# Nanobody variants against an Hpt domain protein

The target is an Hpt domain protein from Comamonadaceae.

Target sequence: MSQTPQPIYLSIERAMEFIGDANGVLSLLKTLQQTLSDDLPRLQELLDKGEVYAANRILHQLKGFTPVFCVDSLVELVVQVEGMSKHAEASELRTAYAQLSPQLEALRQEVLDHLSRHSAA

Starting nanobody, numbered sequentially along the chain: DVQLVESGGGLVQAGGSLRLSCAASGFTVDDNYMYWGRQAPGKGREWVSFILANTDMAAYASSVKGRFTISRDNAKNTLYLQMNNLKPEDTALYYCAKVKIRGGIPYIDSWGQGTQVTVSS

Predicted structure:
């Protein structure tokens, strides 16, 4: 019987340290799942169009929640890309985001997987 | 120079409402994880509410969920706690705090002197 892989980017332990309440963590993860599902495709589209300011607004929100839910390596990369979005040319930002995007997609899937296990129980 | 100044406390009848304010200086409230706590006479400090940086995502202690709302006004650099349906057990010194993160662990960096809320039955 195959096992669900352990999350690489999502840290429930950190979320519990910040929130202190398991039901609160699940509630915020549901919000996070919806946010990632809506905003990651939108972020990619904005960057493809060179809409740097609008992309910065999404990256800004990512910078706010990732320290609560994510391992340091993802947090640090989000901070770096968000900081670049304030000053860098669109082409440089797209290149930096290409390094971040696969990790955010993996996070989105890890959140979905976690919620399916805890909603279905 | 970090300062946090709470106000808006007072004496209120059970079932009443109060709005607490926390005026901040020396840092930007929107860029930080902010916290309301309270300490009842003869008791330890209790976590009340937490708001995440750069977002409107918030969490609440189970004893206040549904009755209290944390928010902020970035133009005034001020954190708020709207308290509705107050109960005598809500009587406490209420204080706001700035949260710092070290290695993924939240830590109270600074807090104010507090504002007294007294709920009479």
């Amino acid at each position: 019987m195959s096992q669900t892989p352990q999350p690489i980017y999502l840290s429930i332990e950190r979320a519990m340290e910040f929130i202190g309440d398991a039901n609160g963590v699940l509630s915020l993860l549901k919000t996070l799942q919806q946010t990632l599902s809506d905003d990651l495709p939108r972020l990619q589209e904005l960057l493809d169009k060179g809409e740097v300011y609008a992309a910065n607004r999404i990256l800004h929100q990512l910078k706010g929640f990732t320290p609560v839910f994510c391992v340091d390596s993802l947090v640090e990369l989000v901070v770096q890309v968000e900081g670049m979005s304030k000053h860098a040319e669109a082409s440089e930002l797209r290149t930096a985001y290409a390094q971040l995007s696969p990790q955010l997609e993996a996070l989105r899937q890890e959140v979905l997987d976690h919620l399916s296990r805890h909603s279905a129980a | 120079d970090v300062q946090l100044v709470e106000s808006g406390g007072g004496l209120v009848q059970a079932g009443g409402s109060l709005r607490l304010s926390c005026a901040a200086s020396g840092f930007t409230v929107d860029d930080n994880y902010m916290y309301w706590g309270r300490q009842a006479p003869g008791k330890g400090r209790e976590w009340v509410s937490f708001i995440l940086a750069n977002t409107d995502m918030a969490a609440y202690a189970s004893s206040v969920k549904g009755r209290f709302t944390i928010s902020r006004d970035n133009a005034k650099n001020t954190l708020y706690l709207q308290m509705n349906n107050l109960k005598p057990e809500d009587t406490a010194l209420y204080y706001c705090a700035k949260v710092k993160i070290r290695g993924g662990i939240p830590y109270i960096d600074s807090w104010g002197q507090g504002t007294q809320v007294t709920v009479s039955s």

Every structure and binding outcome here is a computed prediction, not a measurement.

## T55Y

What T55Y does to predicted binding is weaken it. In the binder's CDR2, T55 only grazes target Q61, G64 and F65. The tyrosine rests against Q61 and binder F50 reaches target L28, but binder N54 loses contact with target G64, perhaps because the ring displaces the loop. The starting design remains the current lead.

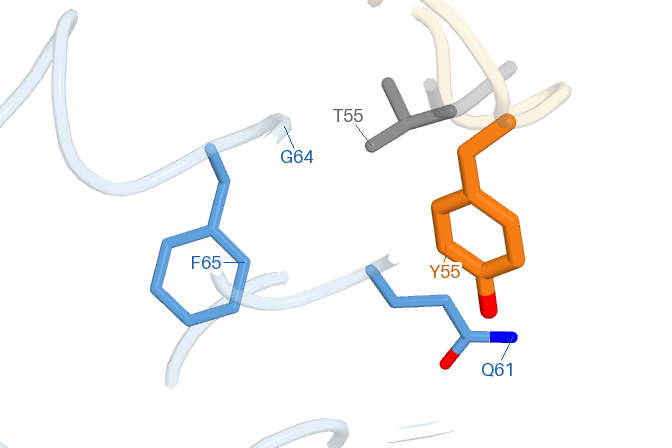
T55Y beside target Q61, G64 and F65, with the old side chain gray, the new one orange and target residues blue. These views use one predicted model apiece and draw its polar contacts as dashes; the text follows the consensus of the predictions, so the two can differ.

## A58T/I101G

Against the target, the A58T/I101G form is predicted to perform worse than the current lead. CDR2 position 58 skims target L28 either way. In CDR3, glycine removes the side chain that lay against target F18, and contacts with target E17, G64 and V68 also go, although binder F50 gains target I19. Lost hydrophobic contact is a plausible cause, but neither mutation is tested alone.

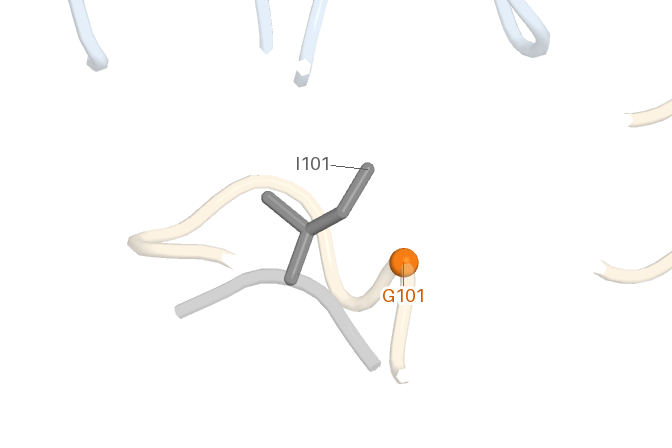
I101G, with the old binder laid onto the new pose and no target residue close enough to draw.

## D31L/Y33L

What D31L/Y33L does, basically, is reduce predicted binding sharply. In the current lead's CDR1, D31 just brushes target H60, while Y33 contacts target F18, P67 and V68 and hydrogen-bonds to the G64 backbone. Leucine cannot supply that bond, but the variant has no reliably modelled pose, so its contacts are unknown.

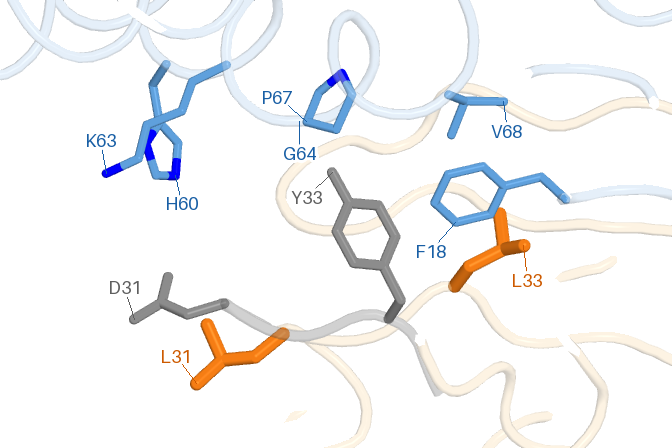
D31L/Y33L with target F18, H60, K63, G64, P67 and V68.

## Y33M

Carrying Y33M, the binder is greatly impaired in predicted binding relative to the current lead. Methionine keeps target F18 but gives up P67, V68 and the hydrogen bond to G64. Binder F50 gains target I19, while binder P106 loses target E17. A flexible hydrophobic chain seems a poor substitute for a ring that both fills space and positions a hydroxyl.

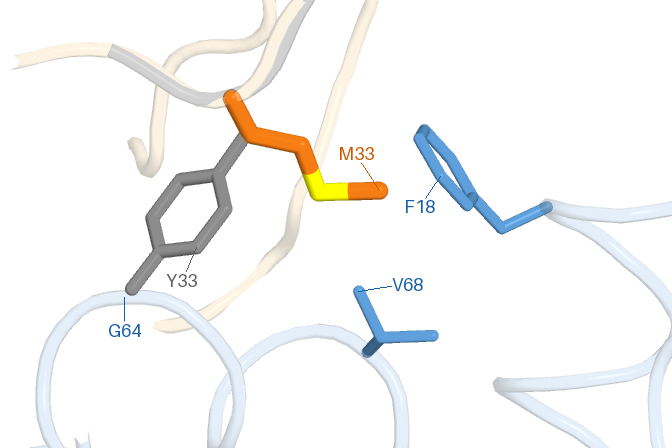
Y33M with target F18, G64 and V68, the old binder laid onto the new pose.

## Y33F/G104A

Adding Y33F/G104A to the binder should make binding weaker. Phenylalanine contacts target G64 and V68, but loses F18, P67 and the hydrogen bond. CDR3 position 104 stays peripheral, near target R14 and now D72. The pose shifts and contacts rearrange, with binder I101 leaving target F18. The setback is smaller than with Y33M, suggesting that the ring itself has value, though G104A complicates the comparison.

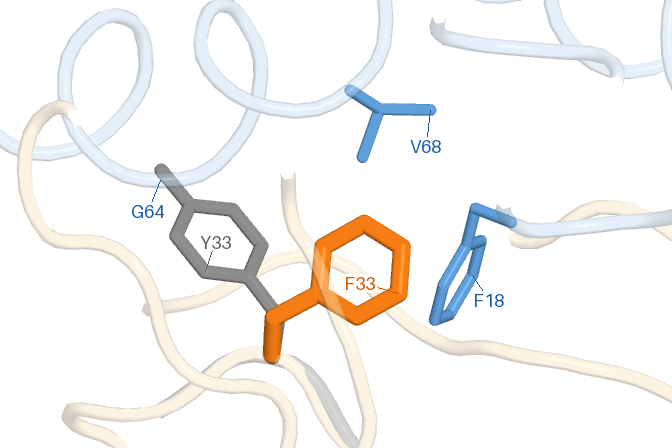
Y33F with target F18, G64 and V68, the old binder laid onto the new pose.

## L52F/I101F

What L52F/I101F does to modelled binding is weaken it severely. In the current lead, L52 of CDR2 nestles against target F65 and V68, and I101 against target F18. Both replacements are hydrophobic but bulkier, so crowding is possible. The pose is too uncertain to check this.

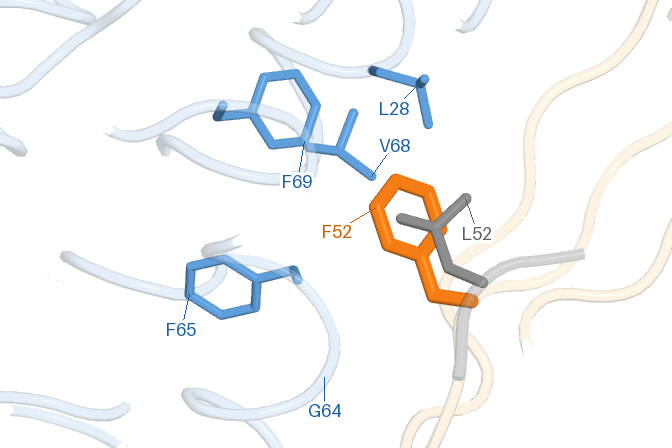
L52F with target L28, G64, F65, V68 and F69.

## L52F/I101N

The L52F/I101N form is expected to perform far worse against the target than the current lead. Binder position 101, formerly against target F18, is now polar, and again no dependable pose emerges. The shared L52F may fit poorly beside target F65 and V68, but both mutations at 101 could also be harmful.

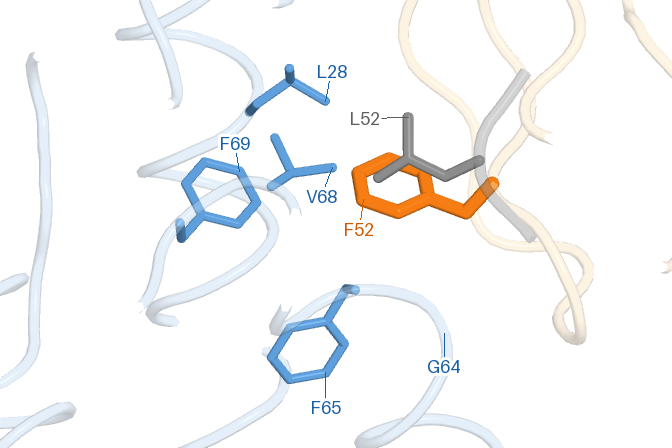
L52F in the L52F/I101N variant, with target L28, G64, F65, V68 and F69.

## D30E

Basically, D30E boosts predicted binding. This CDR1 residue keeps its negative charge and only grazes target H60 at either length, so its own contacts do not explain the gain. Elsewhere, binder F50 gains target I19 and binder V99 gains target F18, while binder L52 loses target V68, which may reflect a small resettling. D30E is carried forward as the current lead.

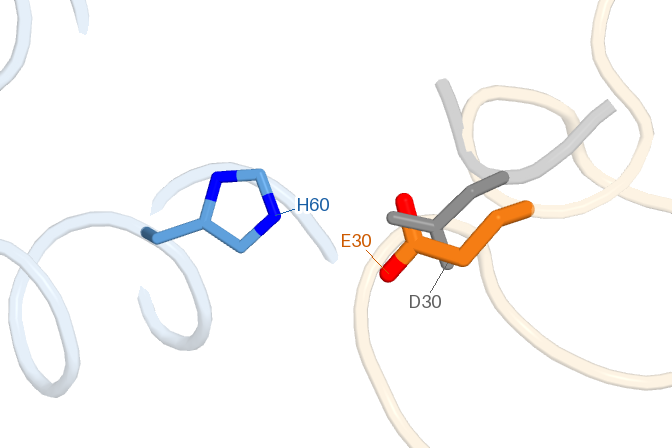
D30E beside target H60.

## I105K

Carrying I105K, the binder is improved in predicted binding over the current lead. In CDR3, isoleucine hardly reaches target E17, whereas lysine lies against it. A positive side chain plausibly suits this acidic neighbour, although no salt bridge appears in this model. Binder L52 regains target V68, and binder Y33 loses target P67. The current lead becomes D30E/I105K.

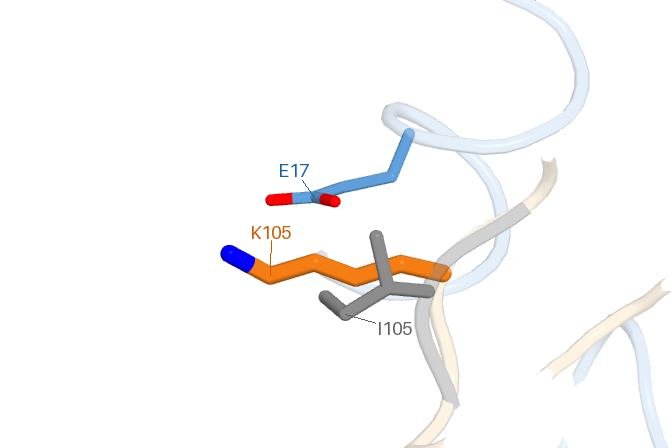
I105K beside target E17.

## M57L

Adding M57L should make binding weaker. M57 of CDR2 spans target L28, T31, L32 and F65, a largely hydrophobic helical surface. Leucine retains only T31 and F65, and binder L52 loses target V68. Methionine's longer, unbranched chain probably reaches where leucine cannot, and M57 stays.

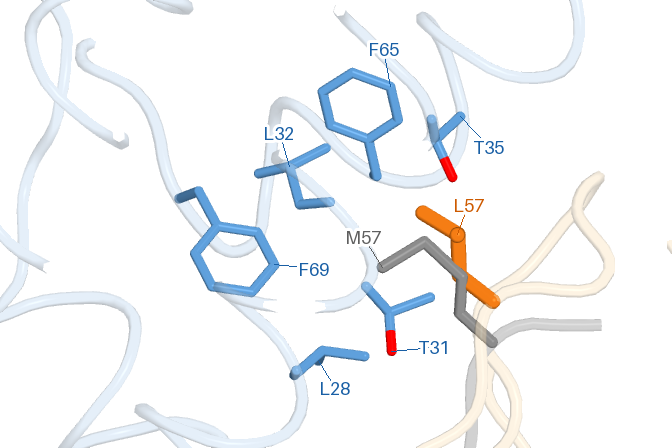
M57L with target L28, T31, L32, T35, F65 and F69.

## Y33L

What Y33L does to computed binding is weaken it greatly. Leucine holds on to target F18 but loses G64, V68 and the backbone hydrogen bond. A new salt bridge between binder K105 and target E17 does not compensate. Y33L is thus damaging without D31L, probably because it lacks tyrosine's reach and hydroxyl.

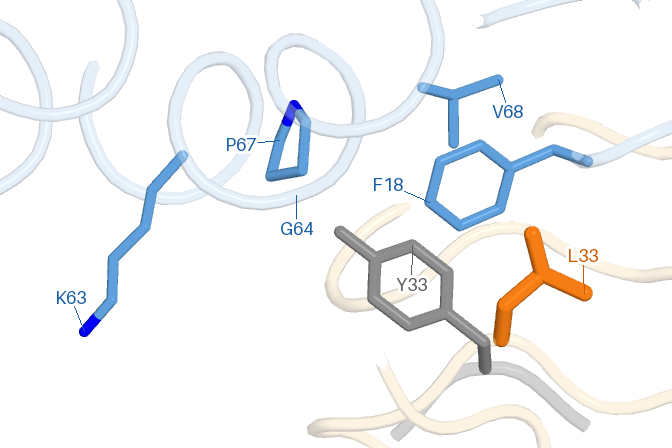
Y33L with target F18, K63, G64, P67 and V68.

## I101L

Against the target, the I101L form is predicted to perform on a par with the current lead. Binder I101 by now contacts target F18, P67 and V68, while leucine meets only F18. Hydrophobic contact with F18 may therefore be this position's main contribution. The current lead keeps I101.

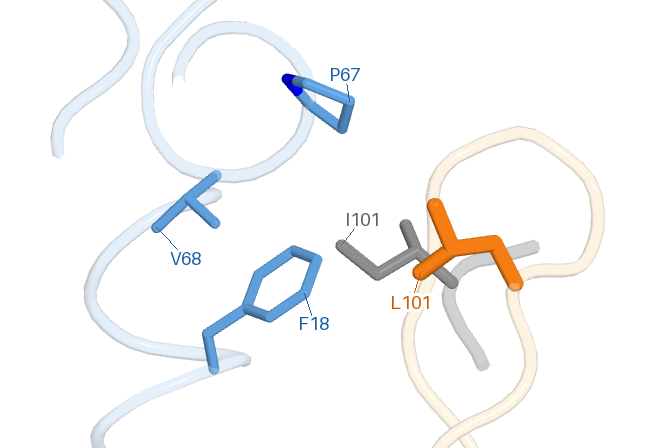
I101L with target F18, P67 and V68.

## F50V/I108V

What F50V/I108V does, in the model, is boost binding. F50 of CDR2 touches target F18, I19 and L28, and valine keeps only F18. However, binder framework residue W47 now meets target I19, and binder K105 forms a salt bridge with target E17. CDR3 position 108 makes no lasting target contact before or after. A smaller residue at 50 may let the surfaces settle together, but neither mutation is isolated. Both join the current lead.

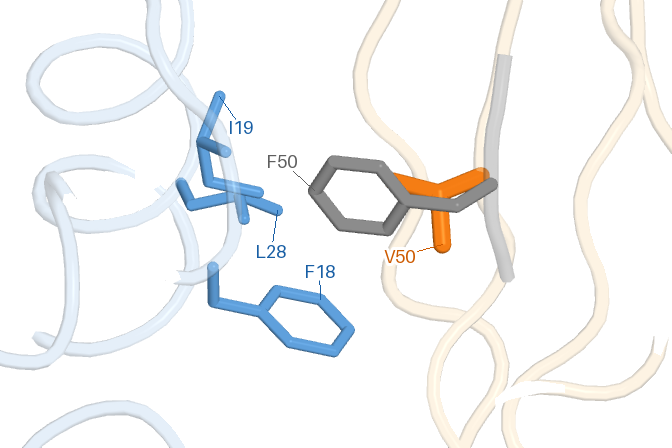
F50V with target F18, I19 and L28.

## A53F

With A53F, the binder is strongly impaired in predicted binding relative to the current lead. A53 of CDR2 lightly brushes target G64 and F65. Phenylalanine rests on G64, while binder Y33 and N54 lose their packing there and N54 loses its hydrogen bond to the target H60 backbone. Binder A59 gains target I19, but the ring appears to wedge its neighbours away from the helix.

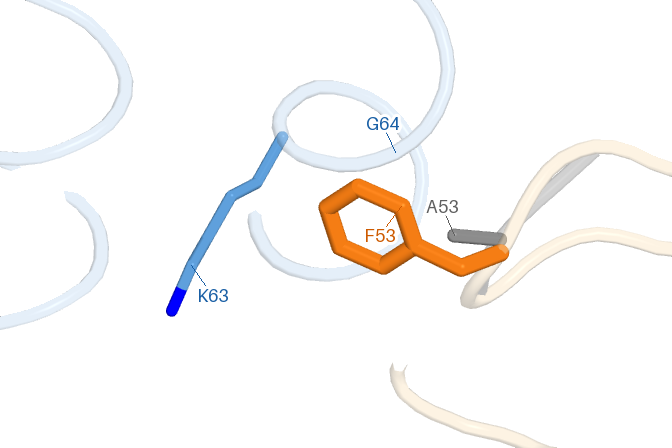
A53F with target K63 and G64.

## N54E

Adding N54E to the binder should weaken binding. N54 of CDR2 hydrogen-bonds to both the side chain and backbone of target H60. Glutamate keeps the side-chain bond and still sits against H60 and G64, but loses the backbone bond, plausibly because it lacks asparagine's amide donor. Binder Y33 also loses packing against target G64, while binder A59 gains target I19. N54 stays.

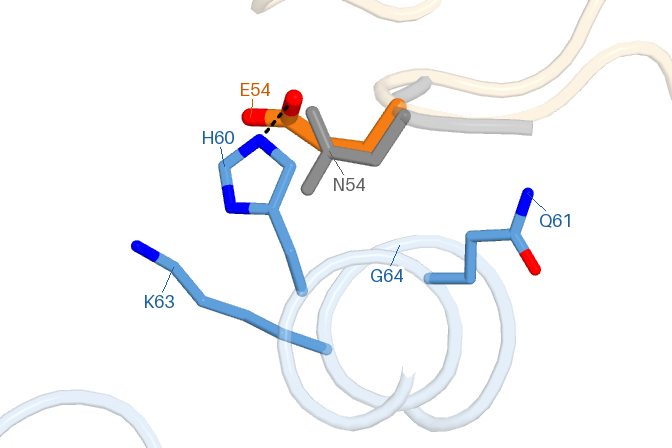
N54E with target H60, Q61, K63 and G64.

## G103Y

What G103Y does to predicted binding is leave it about as is. G103 of CDR3 skims target R14, and tyrosine makes only glancing contact with R14 and D72. The ring apparently finds little to engage, and the mutation is not kept.

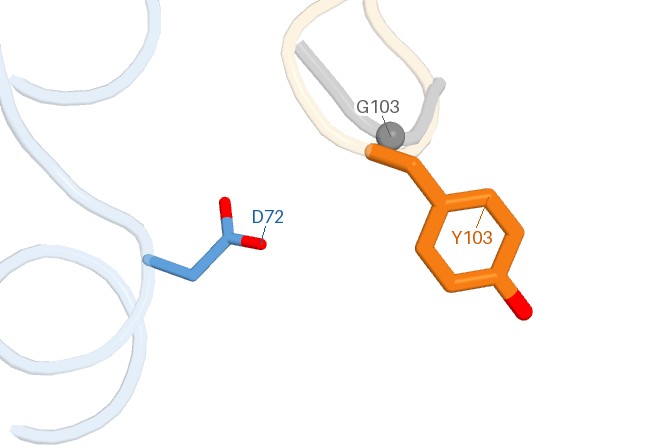
G103Y beside target D72.

## Final design: D30E/F50V/I105K/I108V

The best design overall carries D30E/F50V/I105K/I108V. It is predicted to bind far better than the starting nanobody, with a confidently modelled interface.

Final sequence: DVQLVESGGGLVQAGGSLRLSCAASGFTVEDNYMYWGRQAPGKGREWVSVILANTDMAAYASSVKGRFTISRDNAKNTLYLQMNNLKPEDTALYYCAKVKIRGGKPYVDSWGQGTQVTVSS

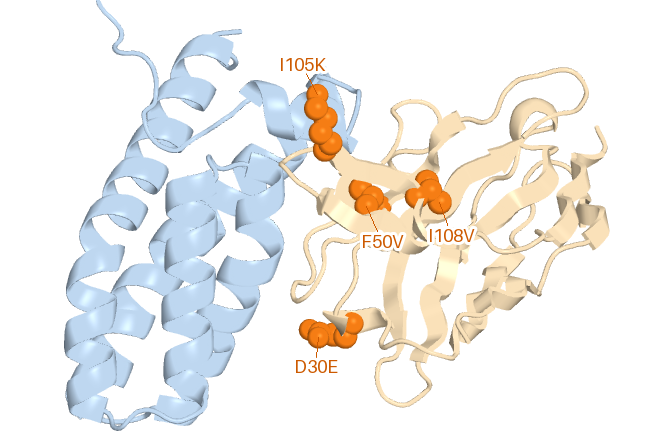
The whole final complex, with the target pale blue, the binder pale orange and side chains that differ from the start as orange spheres.

## What this target wants from a binder

The predictions favor hydrophobic coverage of target F18, L28, F65 and V68, anchored by hydrogen bonds to the target backbone. At binder position 33 they favor tyrosine, bonded to target G64, and at 54 asparagine, bonded to target H60. Binder L52, the long M57, and isoleucine or leucine at 101 supply the nonpolar contact.

Around this core, they favor lysine at binder 105 opposite target E17, glutamate at 30 for reasons the contacts leave unclear, and valines at 50 and 108, supported only as a pair.

They argue against replacing binder Y33, shortening M57 to leucine, putting glutamate at 54, or adding aromatic bulk at 53 or 55. Phenylalanine at 52 and glycine, asparagine or phenylalanine at 101 also look unfavorable, though each appears only alongside another mutation.